# Editing a nanobody against a RelE/ParE family toxin

The target is a bacterial type II toxin-antitoxin system toxin of the RelE/ParE family.

Target sequence: MRILDAMYELRFDKNAENVYKKVEVNLVRRLNRCFEHLRENLYSHPNLKRLSGTLSGLYRCRVGDWRVIYEVVESEQVVNILQIVHRGSAYR

Starting nanobody, numbered sequentially: QVQLQESGGGLVQPGGSLRLSCAASGSISQILKYGWYRQPPGKQREWVATISISGTTDYADSVKGRFAISRDNAKNTVYLQMNDLKPEDTAVYYCNAVTLYGESWGQGTQVTVSS

Here is the predicted structure of the unmutated complex.
């Protein structure tokens, strides 16, 4: 039995899109895998983490030393990619 | 760092309207969401509304249908439109902005609803 494709539409904040366009090609490939998983298997993604505290309502996906910060709008089946950031502490 | 400056508070009669503004400056590209909070006289600060940078909103039950949060990306400004104001809406209203590294607060603007 095939599960119907409950794909989510990805939308990028302008700043996240700008980061995506500037990173090296190897990171782009890994980010694309993360994005494909978010579109197809949102809640079963192995690197998914729900954020808490002041960041409640947001999620994080880890891609090496980078983080993809996103939110899910279930009523529209949209994932909004809000930021793509390096961990920061690794670059002191 | 993110700096926030509120404006638009004042004295208004019950049933009236006000629009609060919150201008953001500094490291604004780091902001993930904005919020409005309020502190009524003698009470703890309470959440009012939130808007993410993608435009997703949420509201406290006490203000749903009366208040609307919105954003102007070009001006880096968040608004709180407050309609059908009631005496219990009297409070100092604070804007905040949330990043991965913490949150920033404005100094607050007083809203007084009185006849």
């Amino acid at each position: 039995m095939r599960i119907l494709d409950a794909m989510y539409e990805l939308r990028f904040d302008k700043n996240a899109e700008n980061v995506y366009k500037k990173v090296e090609v190897n990171l782009v490939r890994r980010l694309n895998r993360c994005f494909e998983h978010l579109r197809e298997n949102l809640y079963s993604h192995p690197n998914l983490k729900r954020l808490s505290g002041t960041l409640s309502g947001l999620y994080r996906c880890r891609v090496g030393d980078w983080r993809v910060i996103y939110e899910v709008v279930e009523s529209e089946q949209v994932v909004n990619i809000l930021q793509i950031v390096h961990r920061g502490s690794a670059y002191r | 760092q993110v700096q926030l400056q509120e404006s638009g508070g004042g004295l208004v009669q019950p049933g009236g309207s006000l629009r609060l503004s919150c201008a953001a400056s500094g490291s604004i590209s780091q902001i993930l969401k904005y919020g409005w909070y309020r502190q009524p006289p003698g009470k703890q600060r309470e959440w009012v509304a939130t808007i993410s940078i993608s435009g997703t909103t949420d509201y406290a039950d006490s203000v749903k249908g009366r208040f609307a949060i919105s954003r102007d990306n070009a001006k880096n400004t968040v608004y709180l439109q407050m309609n059908d104001l009631k005496p219990e809406d009297t409070a100092v209203y604070y804007c905040n902005a949330v990043t991965l590294y913490g949150e920033s607060w404005g100094q607050g603007t007083q809203v007084t609803v009185s006849s």

All structures and outcomes here were computed, not measured.

## CDR2 and the strand around target E71

The first edit was S54→Q in CDR2, where serine hydrogen-bonded to target E71 and N80. It was predicted to benefit binding, and the variant became the current lead. Glutamine traded those bonds for one to target D13 and packed against D13, N80 and L82, so its reach may have helped.

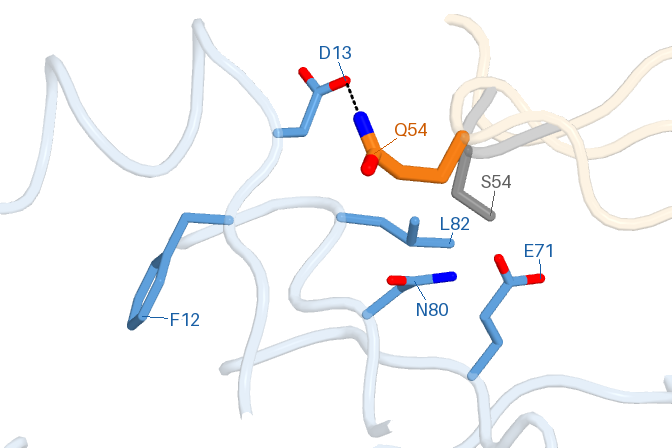
S54→Q near target D13, E71, N80 and L82, with the old side chain gray, the new one orange and target residues blue. Dashes in these pictures mark polar contacts in a single prediction; a bond that most other predictions lack is treated as absent in the text.

T56→V replaced a threonine that hydrogen-bonded to target E71 and lay against E71 and V73. With it in place, predicted binding rose, and the edit was kept. Valine retained only the E71 packing, suggesting that a nonpolar surface served better here than a hydroxyl.

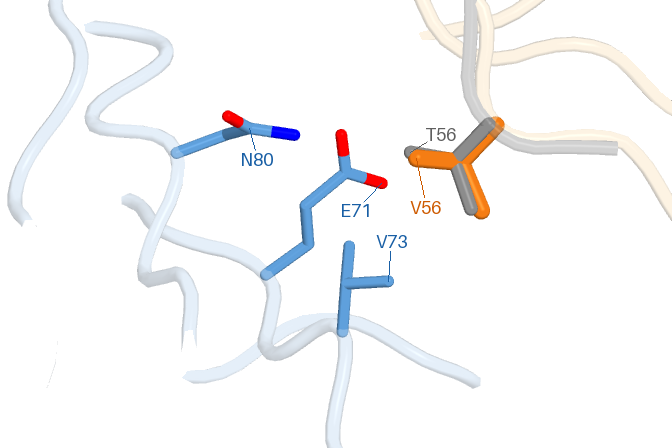
T56→V beside target E71, V73 and N80.

Next came S29→V + L32→F + S52→N. In CDR1, the S29 backbone bonded to target N15, and L32 sat against target L58, I69, L82 and Q83; S52 bonded to target E71. Predicted affinity declined sharply, leaving no reliable pose. Crowding at 32 or a broken E71 bond could explain it, but neither was isolated.

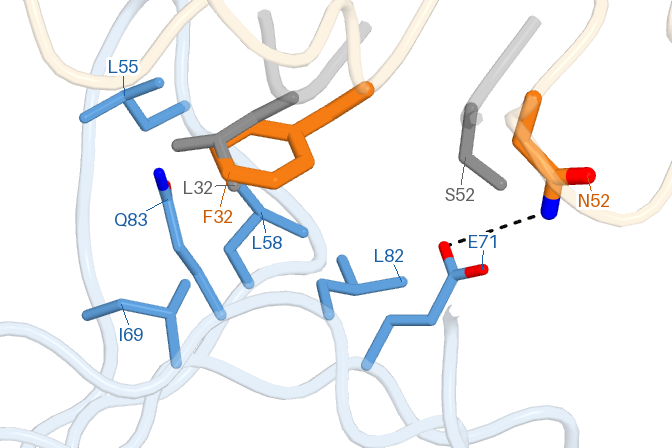
L32→F and S52→N near target L58, I69, E71 and L82.

V56→K changed the valine resting on target E71. This variant was expected to bind far less tightly than the current lead and could not be placed confidently. Lysine beside glutamate sounds attractive, but the spot probably favored compact packing over a long, charged chain.

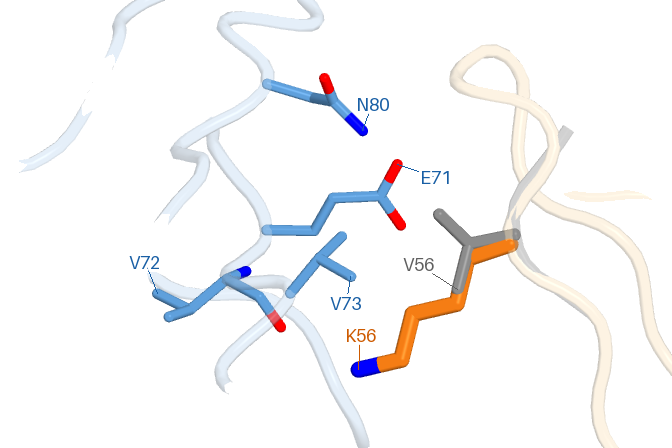
V56→K near target E71 and V73, laid onto the earlier design's pose.

S29→Q + S52→K + V56→Q altered the backbone contact with target N15 and two contacts with target E71. The modelled grip loosened greatly, and no dependable complex emerged. Two longer side chains may have overfilled the space around E71.

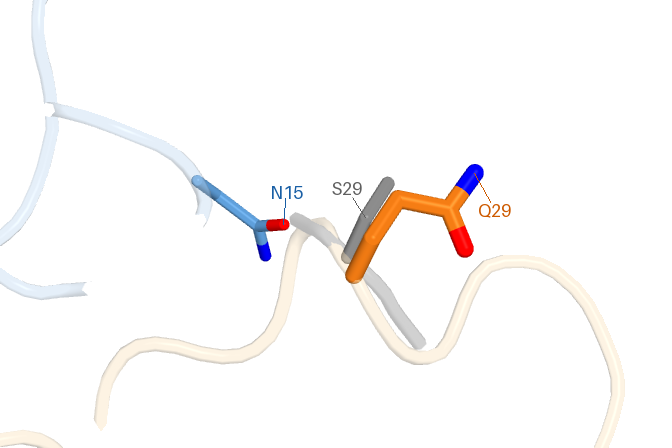
S29→Q near target N15, laid onto the earlier design's pose.

## CDR1 and CDR3 along the target's T54 loop and strands

In K33→S + V98→N, the original lysine bonded to the backbone of target T54 and S56, while the CDR3 valine packed against target T54 and L55. The model estimated that the pair greatly diminished binding. N98 bonded to target T54, but S33 only grazed the loop, probably too short to reach its backbone.

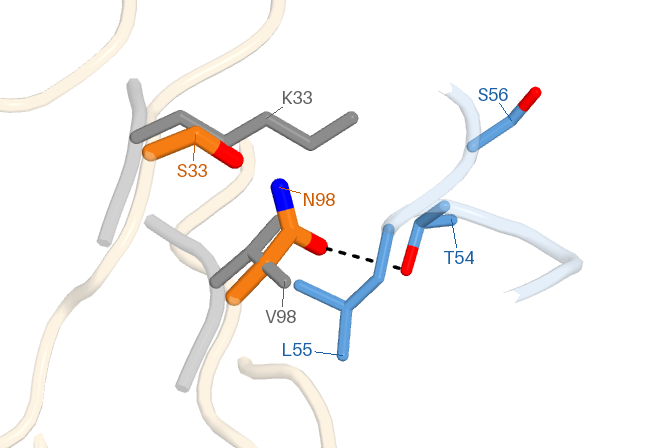
K33→S and V98→N at target T54, L55 and S56.

L32→V shortened the leucine nestled among target L58, I69, L82 and Q83. It was predicted to be highly detrimental. Valine kept the other partners but lost I69, suggesting that this largely hydrophobic patch needed leucine's reach.

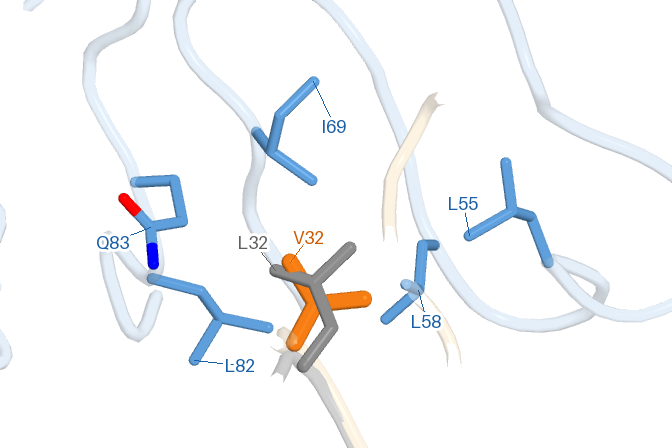
L32→V among target L58, I69, L82 and Q83.

V98→N was then tried alone, again replacing the packing on target T54 and L55. Predicted binding stayed about level, so valine remained. Asparagine gained a bond to target T54 while binder K33 lost one, perhaps an even trade. This pointed to K33→S as the main cause of the earlier pair's drop.

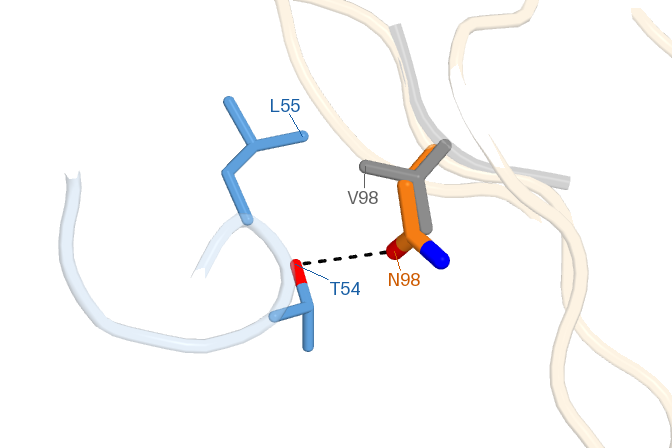
V98→N beside target T54 and L55.

Q30→R + T99→P + L100→Q changed a residue whose backbone bonded to target Q83, one that skimmed target L55, and a leucine lying on target I69 and V85. Computed affinity fell steeply, with no credible pose. Proline may have distorted CDR3, or glutamine may have suited the hydrophobic surface poorly.

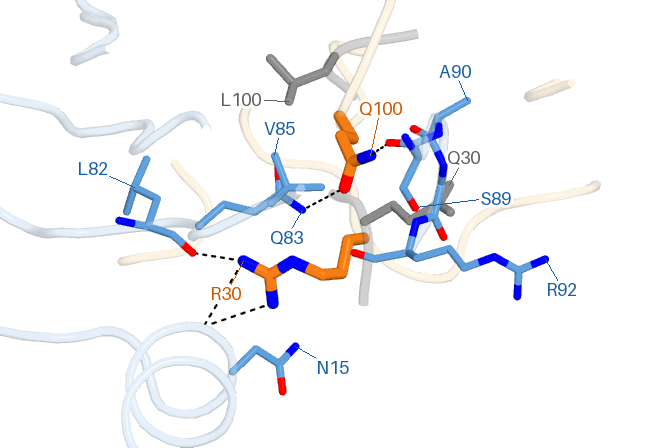
Q30→R and L100→Q near target N15, Q83 and V85.

## Across the three binding loops

Q30→G + Q54→G + V98→A trimmed three side chains. The Q30 backbone had bonded to target Q83, Q54 had contacted target D13, N80 and L82, and V98 had covered target T54 and L55. The variant was predicted to bind more tightly and became the current lead. G30 kept the backbone bond, G54 made little contact, and A98 still met target L55, as binder L32 and K33 now did. Smaller residues may have let the loops settle closer, though no single edit could be credited.

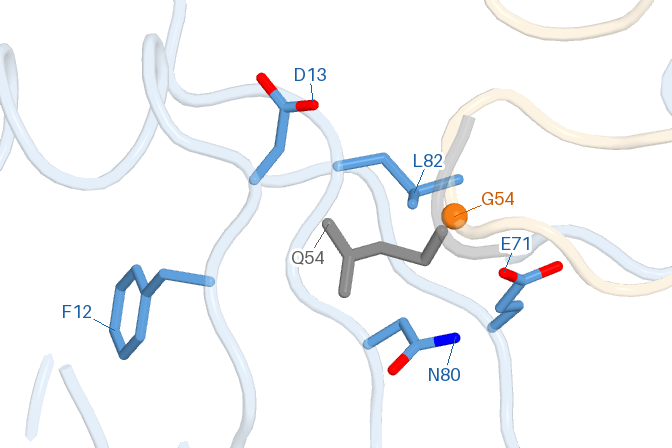
Q54→G near target D13, E71, N80 and L82.

V56→I enlarged the valine against target E71. The modelled grip was essentially unchanged, and the edit was not kept. Isoleucine also reached target V73, apparently to little benefit.

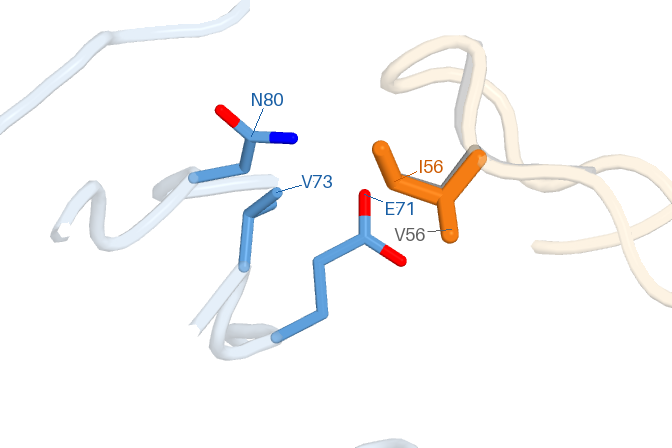
V56→I beside target E71, V73 and N80.

K33→Q + L100→F replaced a lysine that packed on target L55 and L58 and bonded to the target S56 backbone, and a leucine touching target I69. The model estimated a boost in binding, and both edits carried forward. Q33 bonded to the backbone of target T54 and S56, while F100 spread across target R67, I69, V85 and R87. Binder Y101 also gained a bond to the target H86 backbone. The broad aromatic ring plausibly helped, but glutamine's share could not be separated out.

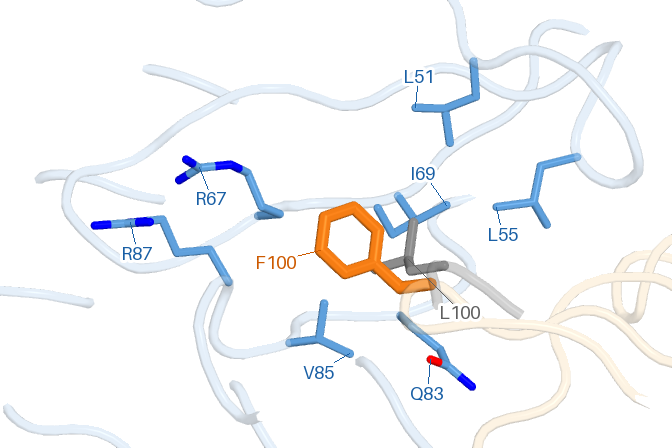
L100→F against target R67, I69, V85 and R87.

Then came G54→D + V56→T + Y101→W. G54 brushed target E71, N80 and L82, V56 rested on E71, and Y101 supplemented its bond by packing against target H86, S89 and R92. The combination was predicted to be very damaging, and its placement was uncertain. Aspartate near target E71 could have been repelled, and tryptophan may have fitted poorly. Threonine at 56 had already proved less favorable than valine.

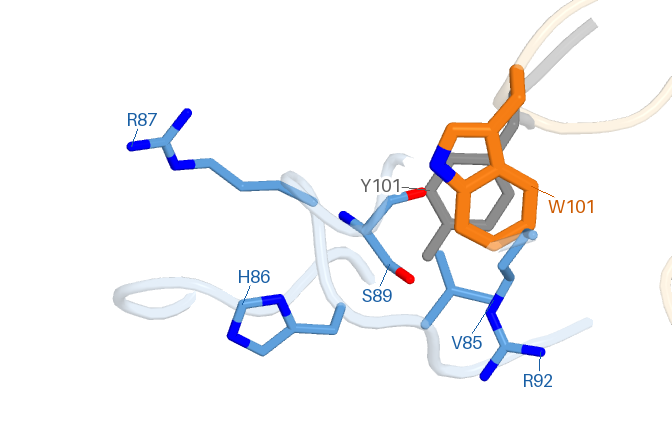
Y101→W near target H86, S89 and R92, laid onto the earlier design's pose.

G30→R + S52→K + G55→V changed the residue bonding to target Q83 through its backbone, the serine bonding to target E71, and a glycine just beside E71. Predicted binding fell drastically, without a trustworthy pose. Added bulk in the CDR2 turn was one possible cause.

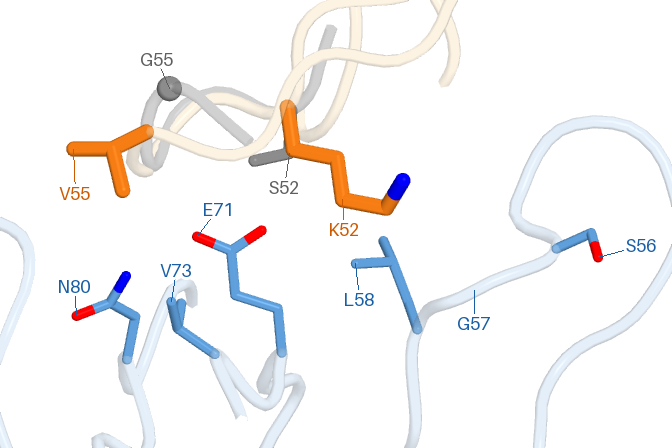
S52→K and G55→V near target L58, E71 and V73.

## The CDR3 face and the L82 patch

A98→E + F100→S replaced the alanine against target T54 and L55 and the ring covering target R67, I69, V85 and R87. Predicted affinity dropped far below the current lead's, with no well-defined complex. The pair likely put a charge into a snug site while stripping away a broad contact.

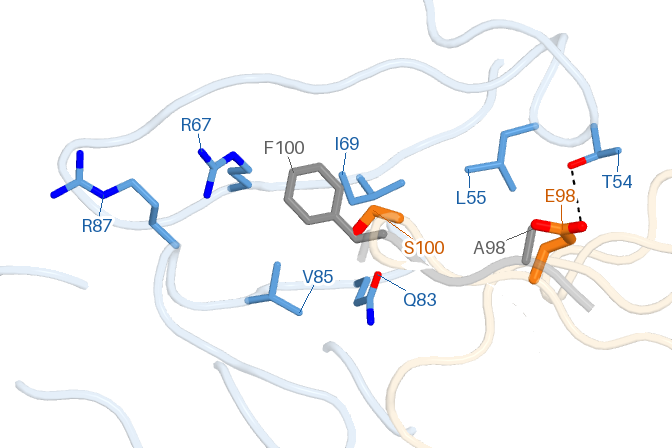
A98→E and F100→S near target T54, L55, I69 and V85.

A98→D changed only the alanine against target T54 and L55. This variant was expected to bind much less tightly, and its pose was unreliable. Since similarly sized asparagine had been tolerated in an earlier lead, the cost of burying a charge seemed the likeliest reason.

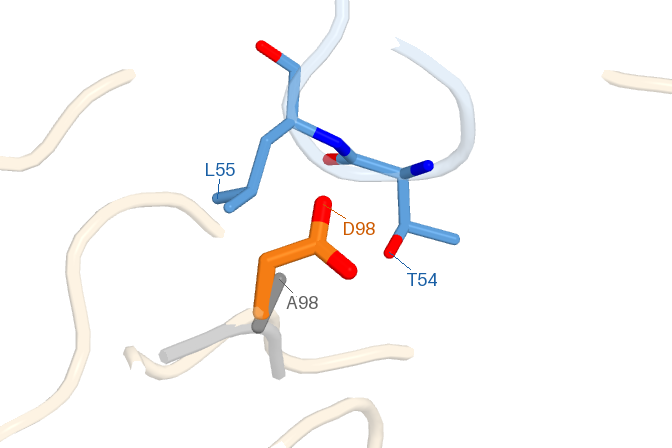
A98→D beside target T54 and L55, laid onto the earlier design's pose.

T99→D + Y101→D replaced a threonine lightly touching target L55 and the tyrosine engaging target H86, S89 and R92. The modelled grip loosened. D99 remained peripheral, D101 merely brushed target R67, and binder S29 and G30 lost backbone bonds to target N15 and Q83, respectively. Nearby arginines apparently could not make up for the missing ring.

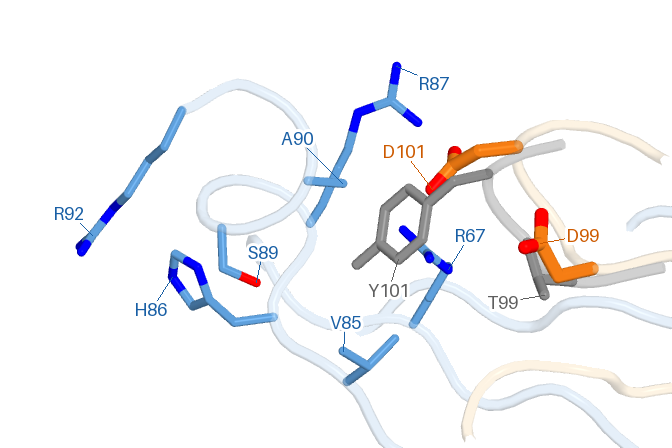
T99→D and Y101→D near target R67, H86, S89 and R92.

S29→E + S52→N + I53→F altered residues that bonded to target N15 and Q83, bonded to target E71, and packed on target L82, respectively. The model estimated greatly diminished binding and found no convincing pose. Larger CDR2 residues may have crowded the target's strands, but the individual effects were unresolved.

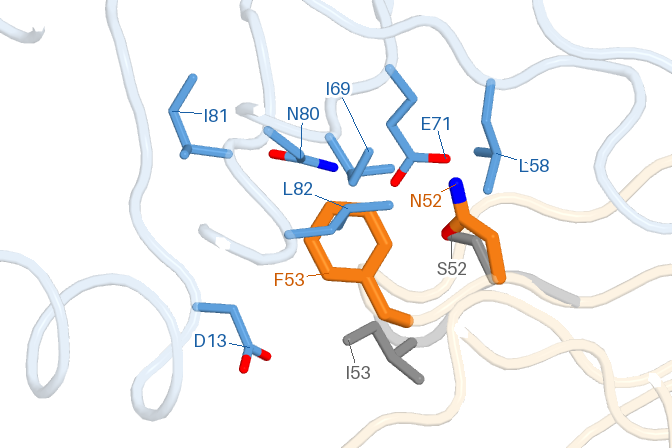
S52→N and I53→F near target E71, N80 and L82, laid onto the earlier design's pose.

## What this target wants from a binder

The best design carried Q30→G + K33→Q + S54→G + T56→V + V98→A + L100→F. It was predicted to bind far better than the starting nanobody, with a confidently modelled interface.

Final sequence: QVQLQESGGGLVQPGGSLRLSCAASGSISGILQYGWYRQPPGKQREWVATISIGGVTDYADSVKGRFAISRDNAKNTVYLQMNDLKPEDTAVYYCNAATFYGESWGQGTQVTVSS

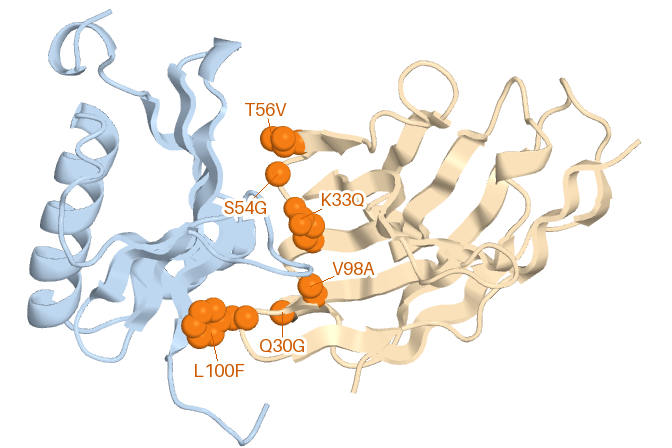
The final complex, with the target pale blue, the binder pale orange and side chains that differ from the start as orange spheres.

The predictions favored hydrophobic coverage of the target's strands: binder L32 reaching target I69 and L82, I53 on target L82, and F100 spanning target R67, I69, V85 and R87. Tyrosine at binder 101 extended that coverage to target H86, S89 and R92.

Along the target's T54 loop, they favored a long hydrogen-bonding side chain at binder 33, such as glutamine or lysine, and a small, uncharged one at 98. Around target E71, they favored serine at 52 and valine or isoleucine at 56. Binder positions 29 and 30 held target Q83 through their backbones, and glycine sufficed at both 30 and 54.

The clearest things to avoid were valine at 32, serine at 33, lysine at 56 and aspartate at 98. Every variant that replaced S52 or Y101 also lost predicted binding, though always alongside other edits.